# Substitutions in a minibinder against a Nitrospina presequence protease domain protein

The target is the presequence protease mitochondrial-type C-terminal domain-containing protein from Nitrospina sp.

Target sequence: MSSMLVKVQNLYEMGFKYTGQFEVLKGLLRTGYLWDKVRVHGGAYGSSNSFNFLTGDYGLVSYRDPNLSETLRIYDEISDFLAQLDLPPEELKKLIIGCVGKMDPPLTPDRKGSSSMIDYLTGRTHEMKLQIRRELLATQLDDLKKYSEMFQKIRDEGNVCVLGNESKLKKEKKAFSELVQVFN

Starting binder sequence: GLQAELDALEARFERLLAPYAGTRRGRRALRLIRSVIADARRENEPIDINVPPAEFARHLLLAVMDAEDFDD

Predicted structure:
């Protein structure tokens, strides 16, 4: 049995200001938390987090996931993971290097032209990209830990959508409601 | 029957996502939904959803905007 779990929240409506540190945070969550918890131990085929710079929408998605309430609990525990984050300096450096590589990949000639038009239409100037890159490279452990508060709000206010096995969904739907009531 | 219900659900998502078919995110979102429905067909299992399909499609599109992790 497999399901798809989606949790979304608009971060700009919460007062979030985008900086390059957020790219490092997304990388940390993808490779150091979601991969381990949702994919390796949970058995999902895919797990990711994404952010739309223009709209401020942040999303967590699991794909072909045998779990529902366990995955939601994993999402809700991101704040605790960040608050307790203990990442050796060498591991932080590796994470930053990986994030920089994803930020500026080589482009094919046809994608290069399309990317320039998208940047112009979306307002992502060369100067803005350089500033984001500088912020990303300067990321410190405490910068990442500060996001714990933001993820507390995502836990409490995020929208949860599930597509999956009917009987498991009905069982988990009831458990979600009971879980929310207990913690409020 | 179950086969007809799965076909109807898939067709519903195809219609909901058709306006986005020219985009990477739209093609990705539909591919993910089709994969889950294909699993249900293979295992002869019913599918449900906790929100209206239109709402799910909107939220999925938001969540896969930068879905590099889903590219093969």
């Amino acid at each position: 049995m497999s399901s798809m779990l989606v949790k979304v929240q608009n971060l700009y409506e919460m007062g979030f200001k985008y900086t390059g540190q957020f790219e490092v945070l997304k990388g940390l969550l993808r490779t150091g938390y979601l991969w381990d918890k949702v994919r390796v131990h949970g058995g999902a085929y895919g797990s990711s987090n994404s952010f739309n710079f223009l709209t401020g929408d942040y999303g967590l998605v699991s794909y072909r996931d045998p779990n529902l309430s366990e995955t939601l609990r994993i999402y809700d525990e991101i704040s605790d993971f960040l608050a307790q984050l203990d990442l050796p300096p060498e591991e932080l450096k590796k994470l930053i290097i990986g994030c920089v590589g994803k930020m500026d990949p080589p482009l094919t000639p046809d994608r290069k032209g399309s990317s320039s038009m998208i940047d112009y239409l979306t307002g992502r100037t060369h100067e803005m990209k350089l500033q984001i890159r500088r912020e990303l490279l300067a990321t410190q452990l405490d910068d990442l830990k500060k996001y714990s508060e933001m993820f507390q709000k995502i836990r409490d206010e995020g929208n949860v959508c599930v597509l999956g096995n009917e009987s498991k969904l009905k069982k988990e739907k009831k458990a979600f409601s009971e879980l929310v009531q207990v913690f409020n | 029957g179950l086969q007809a219900e799965l076909d109807a659900l898939e067709a519903r998502f195809e219609r909901l996502l058709a306006p986005y078919a020219g985009t990477r995110r739209g093609r990705r979102a539909l591919r993910l939904i089709r994969s889950v429905i294909a699993d249900a067909r293979r295992e002869n299992e019913p599918i449900d959803i906790n929100v209206p399909p239109a709402e799910f499609a909107r939220h999925l599109l938001l969540a896969v905007m930068d879905a590099e992790d889903f590219d093969d």

All structures and outcomes here are computed predictions, not laboratory measurements.

## Helix 3 and the binder's tail

D69E is predicted to be tolerated, and the starting design remains the baseline. In the binder's tail, Asp69 forms a salt bridge with target Arg30 and a hydrogen bond to target Ser48. The longer glutamate keeps both and also rests against Arg30, to no evident benefit.

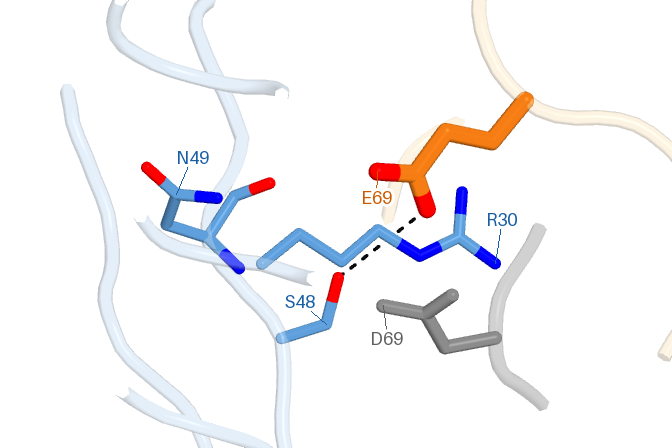
D69E near target Arg30 and Ser48, with the old binder laid onto the new pose (old side chain gray, new one orange, target residues blue). Each close-up shows one of several predicted models, with close polar atoms joined by dashes; the text goes by what most predictions agree on, which may be fewer bonds.

L62N has a neutral predicted effect and is not kept. Leu62, in helix 3, lies against target Asp57. Asparagine adds hydrogen bonds to target Asn52 and Asp57 and a backbone bond to target Ser50. Binder Asn50 and His59 lose some packing, which may cancel these polar gains.

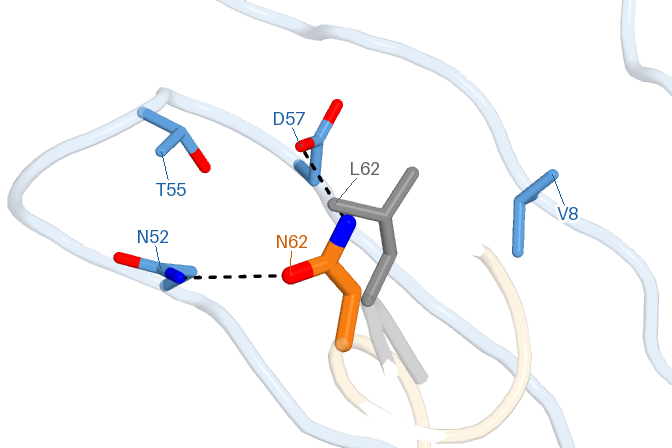
L62N with target Val8, Asn52, Thr55 and Asp57.

With A63Y, predicted binding is weaker. Binder Ala63 sits against target Gly59 and makes a backbone hydrogen bond to target Ser50. Tyrosine reaches further, to target Val8, Asp57 and Tyr58, but that bond disappears, as do contacts from binder Ile33 and His59. The ring is probably too bulky for so close an approach.

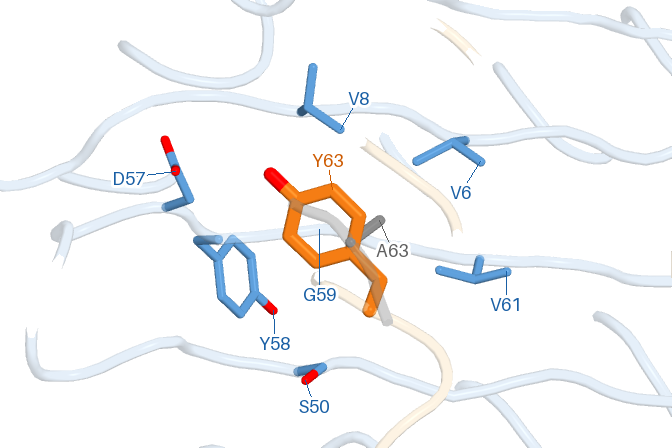
A63Y with target Val8, Ser50, Asp57, Tyr58 and Gly59.

L62M is predicted to be advantageous and becomes the baseline. Methionine preserves leucine's contact with target Asp57 and adds one with target Val8. Its flexible, unbranched side chain seems to reach a nonpolar surface that leucine misses.

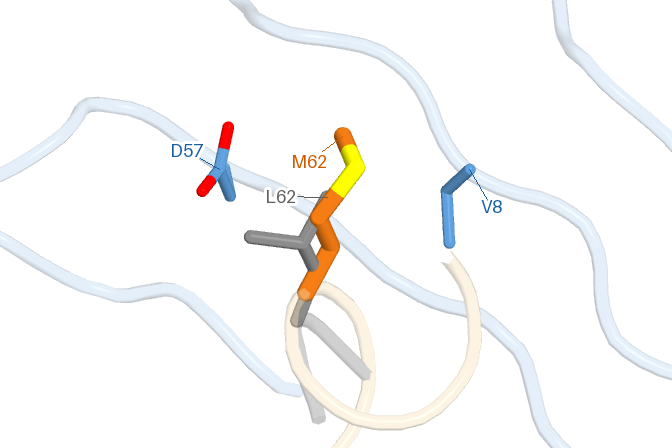
L62M with target Val8 and Asp57.

## The binder's strand and neighboring helix 3

The D48E mutant is inferior by the score. Asp48, in the binder's strand, pairs backbone to backbone with target Gly164 and touches target Leu169 and the like-charged Glu166. Glutamate retains all of this, but binder Ile33 and Ile49 lose target Leu163, and binder Met65 loses target Ser50. The extra length may disturb how the binder sits.

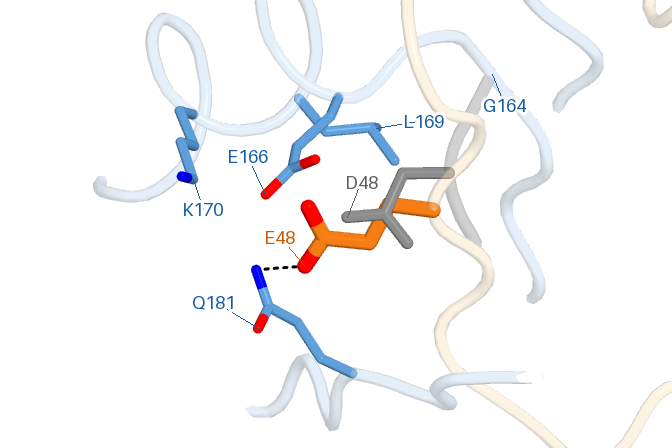
D48E with target Gly164, Glu166 and Leu169.

L60H is predicted to be severely damaging. Leu60, in helix 3, makes a hydrophobic contact with target Met4. The mutant cannot be placed reliably on the target, so its contacts are unknown. A polar imidazole is plausibly a poor match for this nonpolar site.

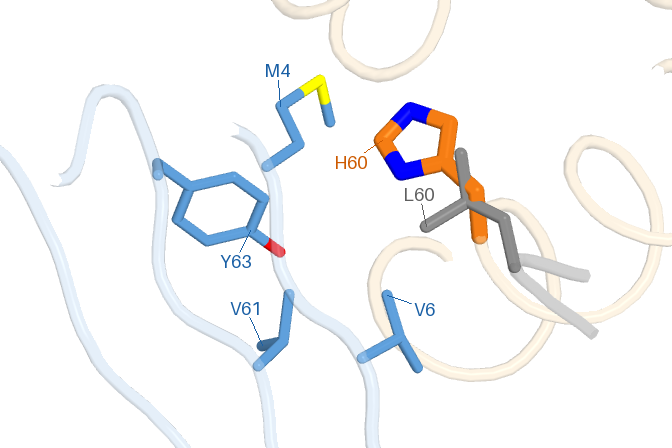
L60H with target Met4, Val6, Val61 and Tyr63.

For M62Q, the predicted effect is negative. Glutamine still meets target Asp57 but gives up target Val8, and binder Ser35 loses a hydrogen bond to target Arg64. Since glutamine is about as long as methionine, the advantage of Met62 probably depends on nonpolar character as well as reach.

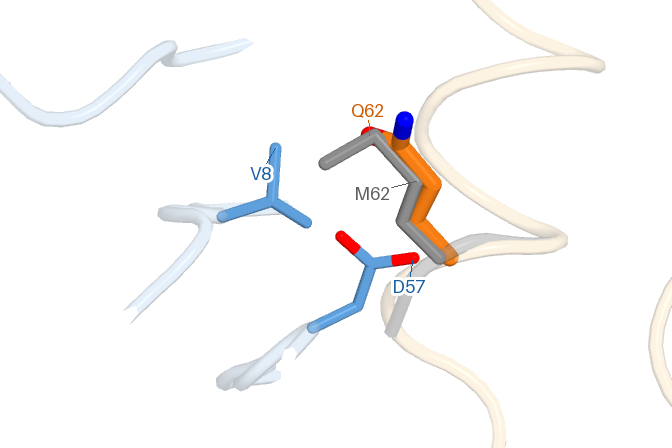
M62Q with target Val8 and Asp57.

N50I weakens predicted binding. Binder Asn50, just past the strand, bonds to the backbone of target Val162 through both its backbone and its side chain. Isoleucine keeps only the backbone bond and trades target Cys161 for target Leu169 and Phe176. The new hydrophobic contacts apparently do not repay the loss of a well-placed amide.

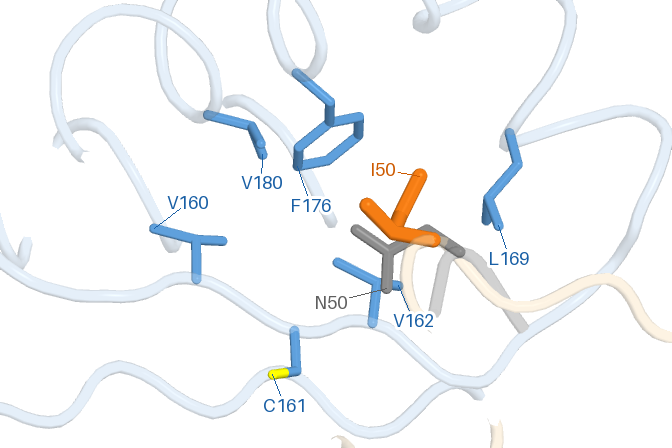
N50I with target Cys161, Val162, Leu169 and Phe176.

I49T is superior by the score and joins L62M in the baseline. This strand position touches target Leu163 with either side chain. Elsewhere, binder Glu45 gains packing against target Asn165, while binder Ser35 and Asp39 lose hydrogen bonds and binder Ile47 leaves Leu163. Threonine retains the beta branching that suits a strand, but the contacts do not explain the gain.

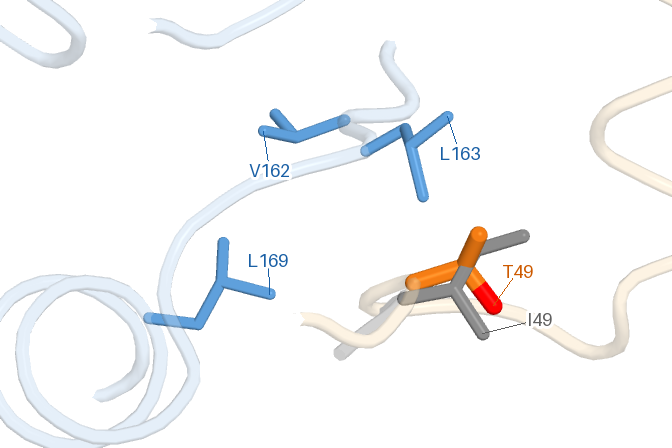
I49T with target Val162, Leu163 and Leu169.

## Across the binder's helices

D39N leaves predicted binding about the same, so Asp39 stays. In helix 2, its salt bridge with target Arg64 gives way to a hydrogen bond and packing with the same arginine. A neutral polar partner appears sufficient here.

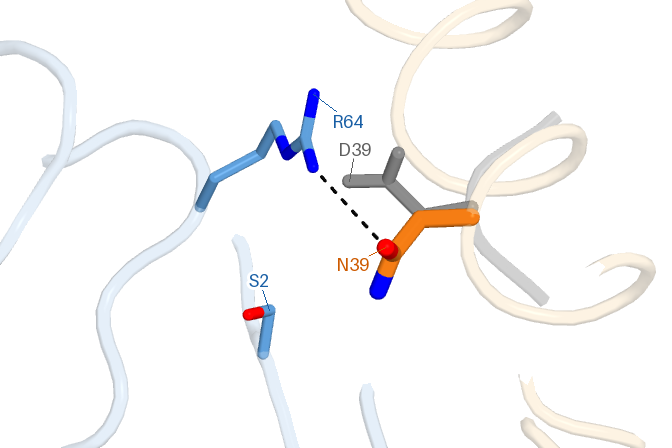
D39N with target Ser2 and Arg64.

The predicted effect of F13I is strongly negative. In the baseline, Phe13 extends from helix 1 to target Leu163, whereas the mutant yields no trustworthy bound arrangement. The aromatic ring may be needed to span that distance or to support the binder's own fold.

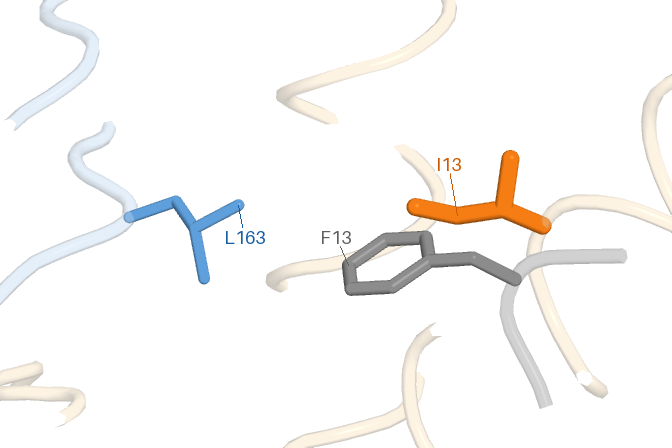
F13I near target Leu163, with the mutant laid onto the earlier design's pose.

A63V is predicted to be tolerated and is not carried forward. Valine keeps alanine's contact with target Gly59 and, unlike tyrosine, the backbone bond to target Ser50. It adds target Val6 and Val61, but binder Phe56 loses Val6 and binder Met62 loses target Val8. Despite some gains further away, the modest extra bulk seems mainly to redistribute packing.

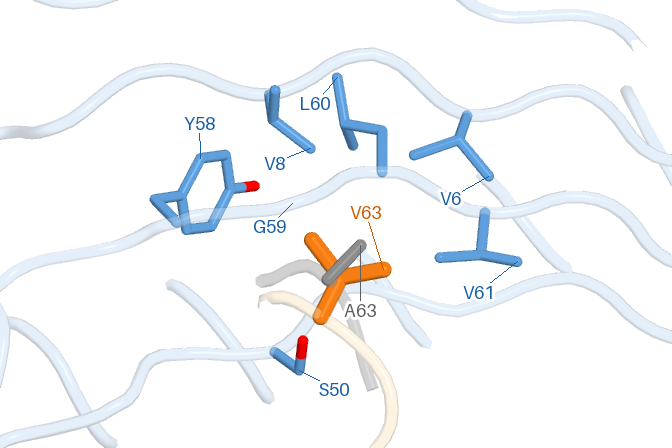
A63V with target Val6, Val8, Ser50, Gly59 and Val61.

Predicted binding is weaker for L9V. Leu9, in helix 1, only grazes target Leu163, and valine has no consistent target contact. Binder Asp39, Glu43 and Ile47 gain contacts, but the backbone pairing of binder Asn50 with target Val162 is lost. Valine is shorter and less suited to helices, so it may act indirectly through the binder's fold.

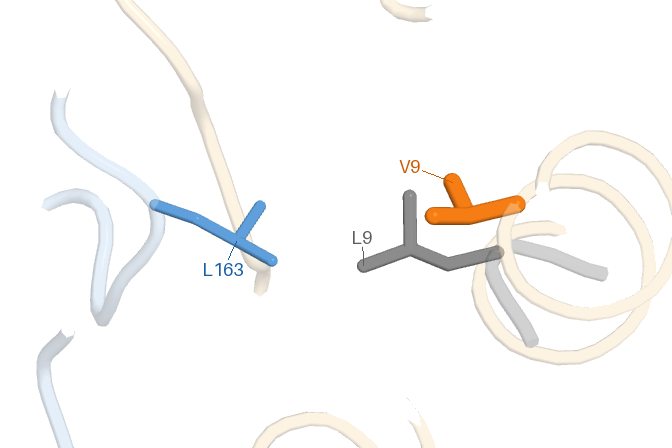
L9V with target Leu163.

## Helix 2, the connecting loop and the strand

With E45D, predicted binding is stronger, and this mutant becomes the baseline. In the loop before the strand, aspartate keeps glutamate's contact with target Met1 and its hydrogen bond to target Asn165, though it no longer packs against the latter. Binder Val36 now meets target Tyr63, and binder Ile47 regains target Leu163. Making the same bond with a shorter side chain may let these neighbors settle closer.

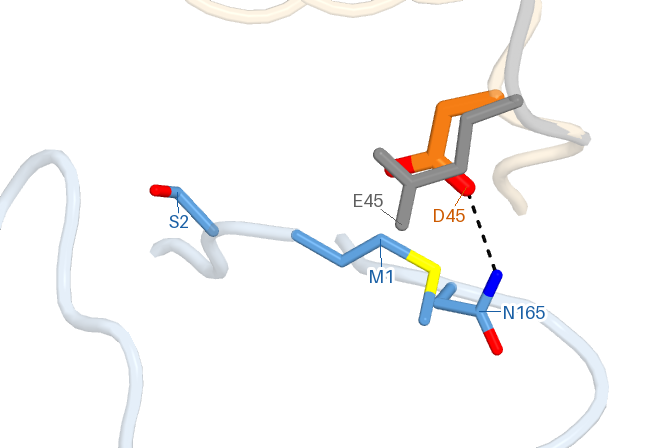
E45D with target Met1, Ser2 and Asn165.

D48E, repeated on this baseline, is far inferior by the score. The backbone bond to target Gly164 and the nearby like charge of target Glu166 persist. Glutamate adds target Val180, and binder Asp39 and Thr49 gain hydrogen bonds, while binder Val36 loses target Tyr63. These changes do not account for so large a drop, but both backgrounds favor aspartate.

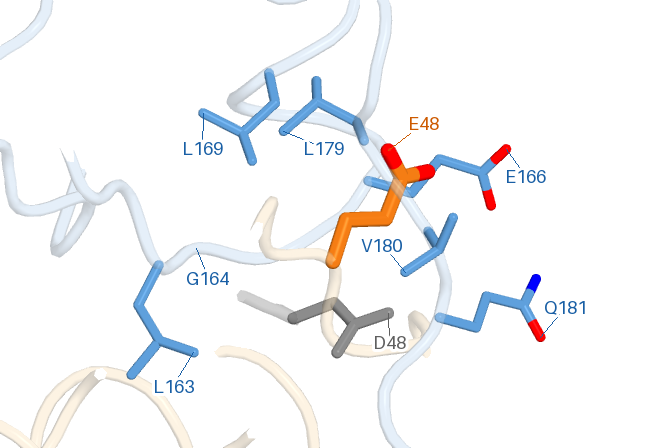
D48E with target Gly164, Glu166 and Val180.

S35D is predicted to be neutral, leaving the baseline unchanged. In helix 2, serine and aspartate each lie against target Tyr63 and hydrogen-bond to it, which suggests that either small polar residue can serve.

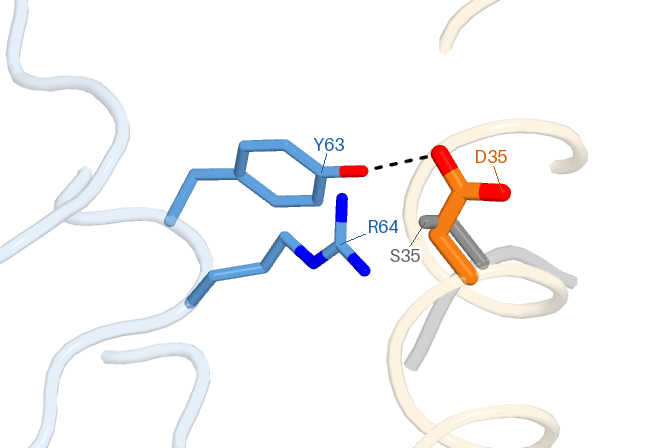
S35D with target Tyr63 and Arg64.

## The interface as a whole

The best design is L62M+I49T+E45D. Its predicted binding is far stronger than that of the starting design, and its interface is modelled with confidence.

Final binder sequence: GLQAELDALEARFERLLAPYAGTRRGRRALRLIRSVIADARRENDPIDTNVPPAEFARHLLMAVMDAEDFDD

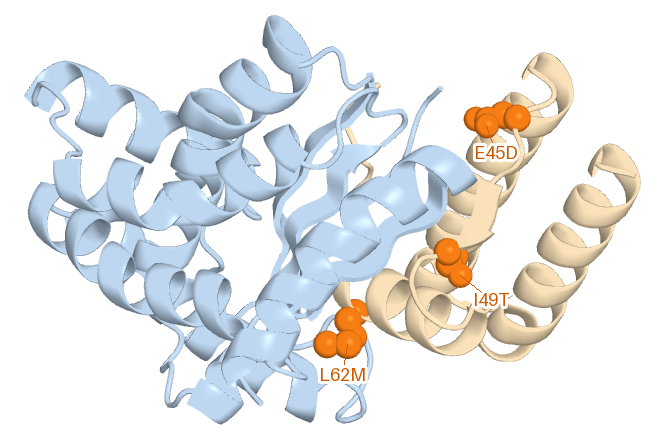
The final complex, with the target pale blue, the binder pale orange and the side chains of L62M+I49T+E45D as orange spheres.

The predictions favor a binder that pairs with the target's strand, with the backbones of binder Pro46, Asp48 and Asn50 bonding to target Glu166, Gly164 and Val162, respectively. Compact polar side chains do best at the positions varied along this stretch: aspartate at 45 and 48, threonine at 49 and asparagine at 50.

Beside this pairing, binder Leu32, Val36, Ile47, Phe56 and Leu60 cover a largely hydrophobic surface formed by target Met4, Val6, Tyr63 and Leu163. The predictions also favor a long, flexible nonpolar residue at binder position 62, a small one such as alanine or valine at 63, and retention of Leu9 and Phe13 in helix 1. Binder positions 35, 39 and 69 accept polar alternatives that keep their target partners.

The changes to avoid, by these predictions, are histidine at 60, isoleucine at 13 and glutamate at 48 above all, followed by tyrosine at 63, glutamine at 62, isoleucine at 50 and valine at 9. Several of these reach new target residues and still fare worse, so added contact is no reason by itself to give up existing hydrogen bonds or packing.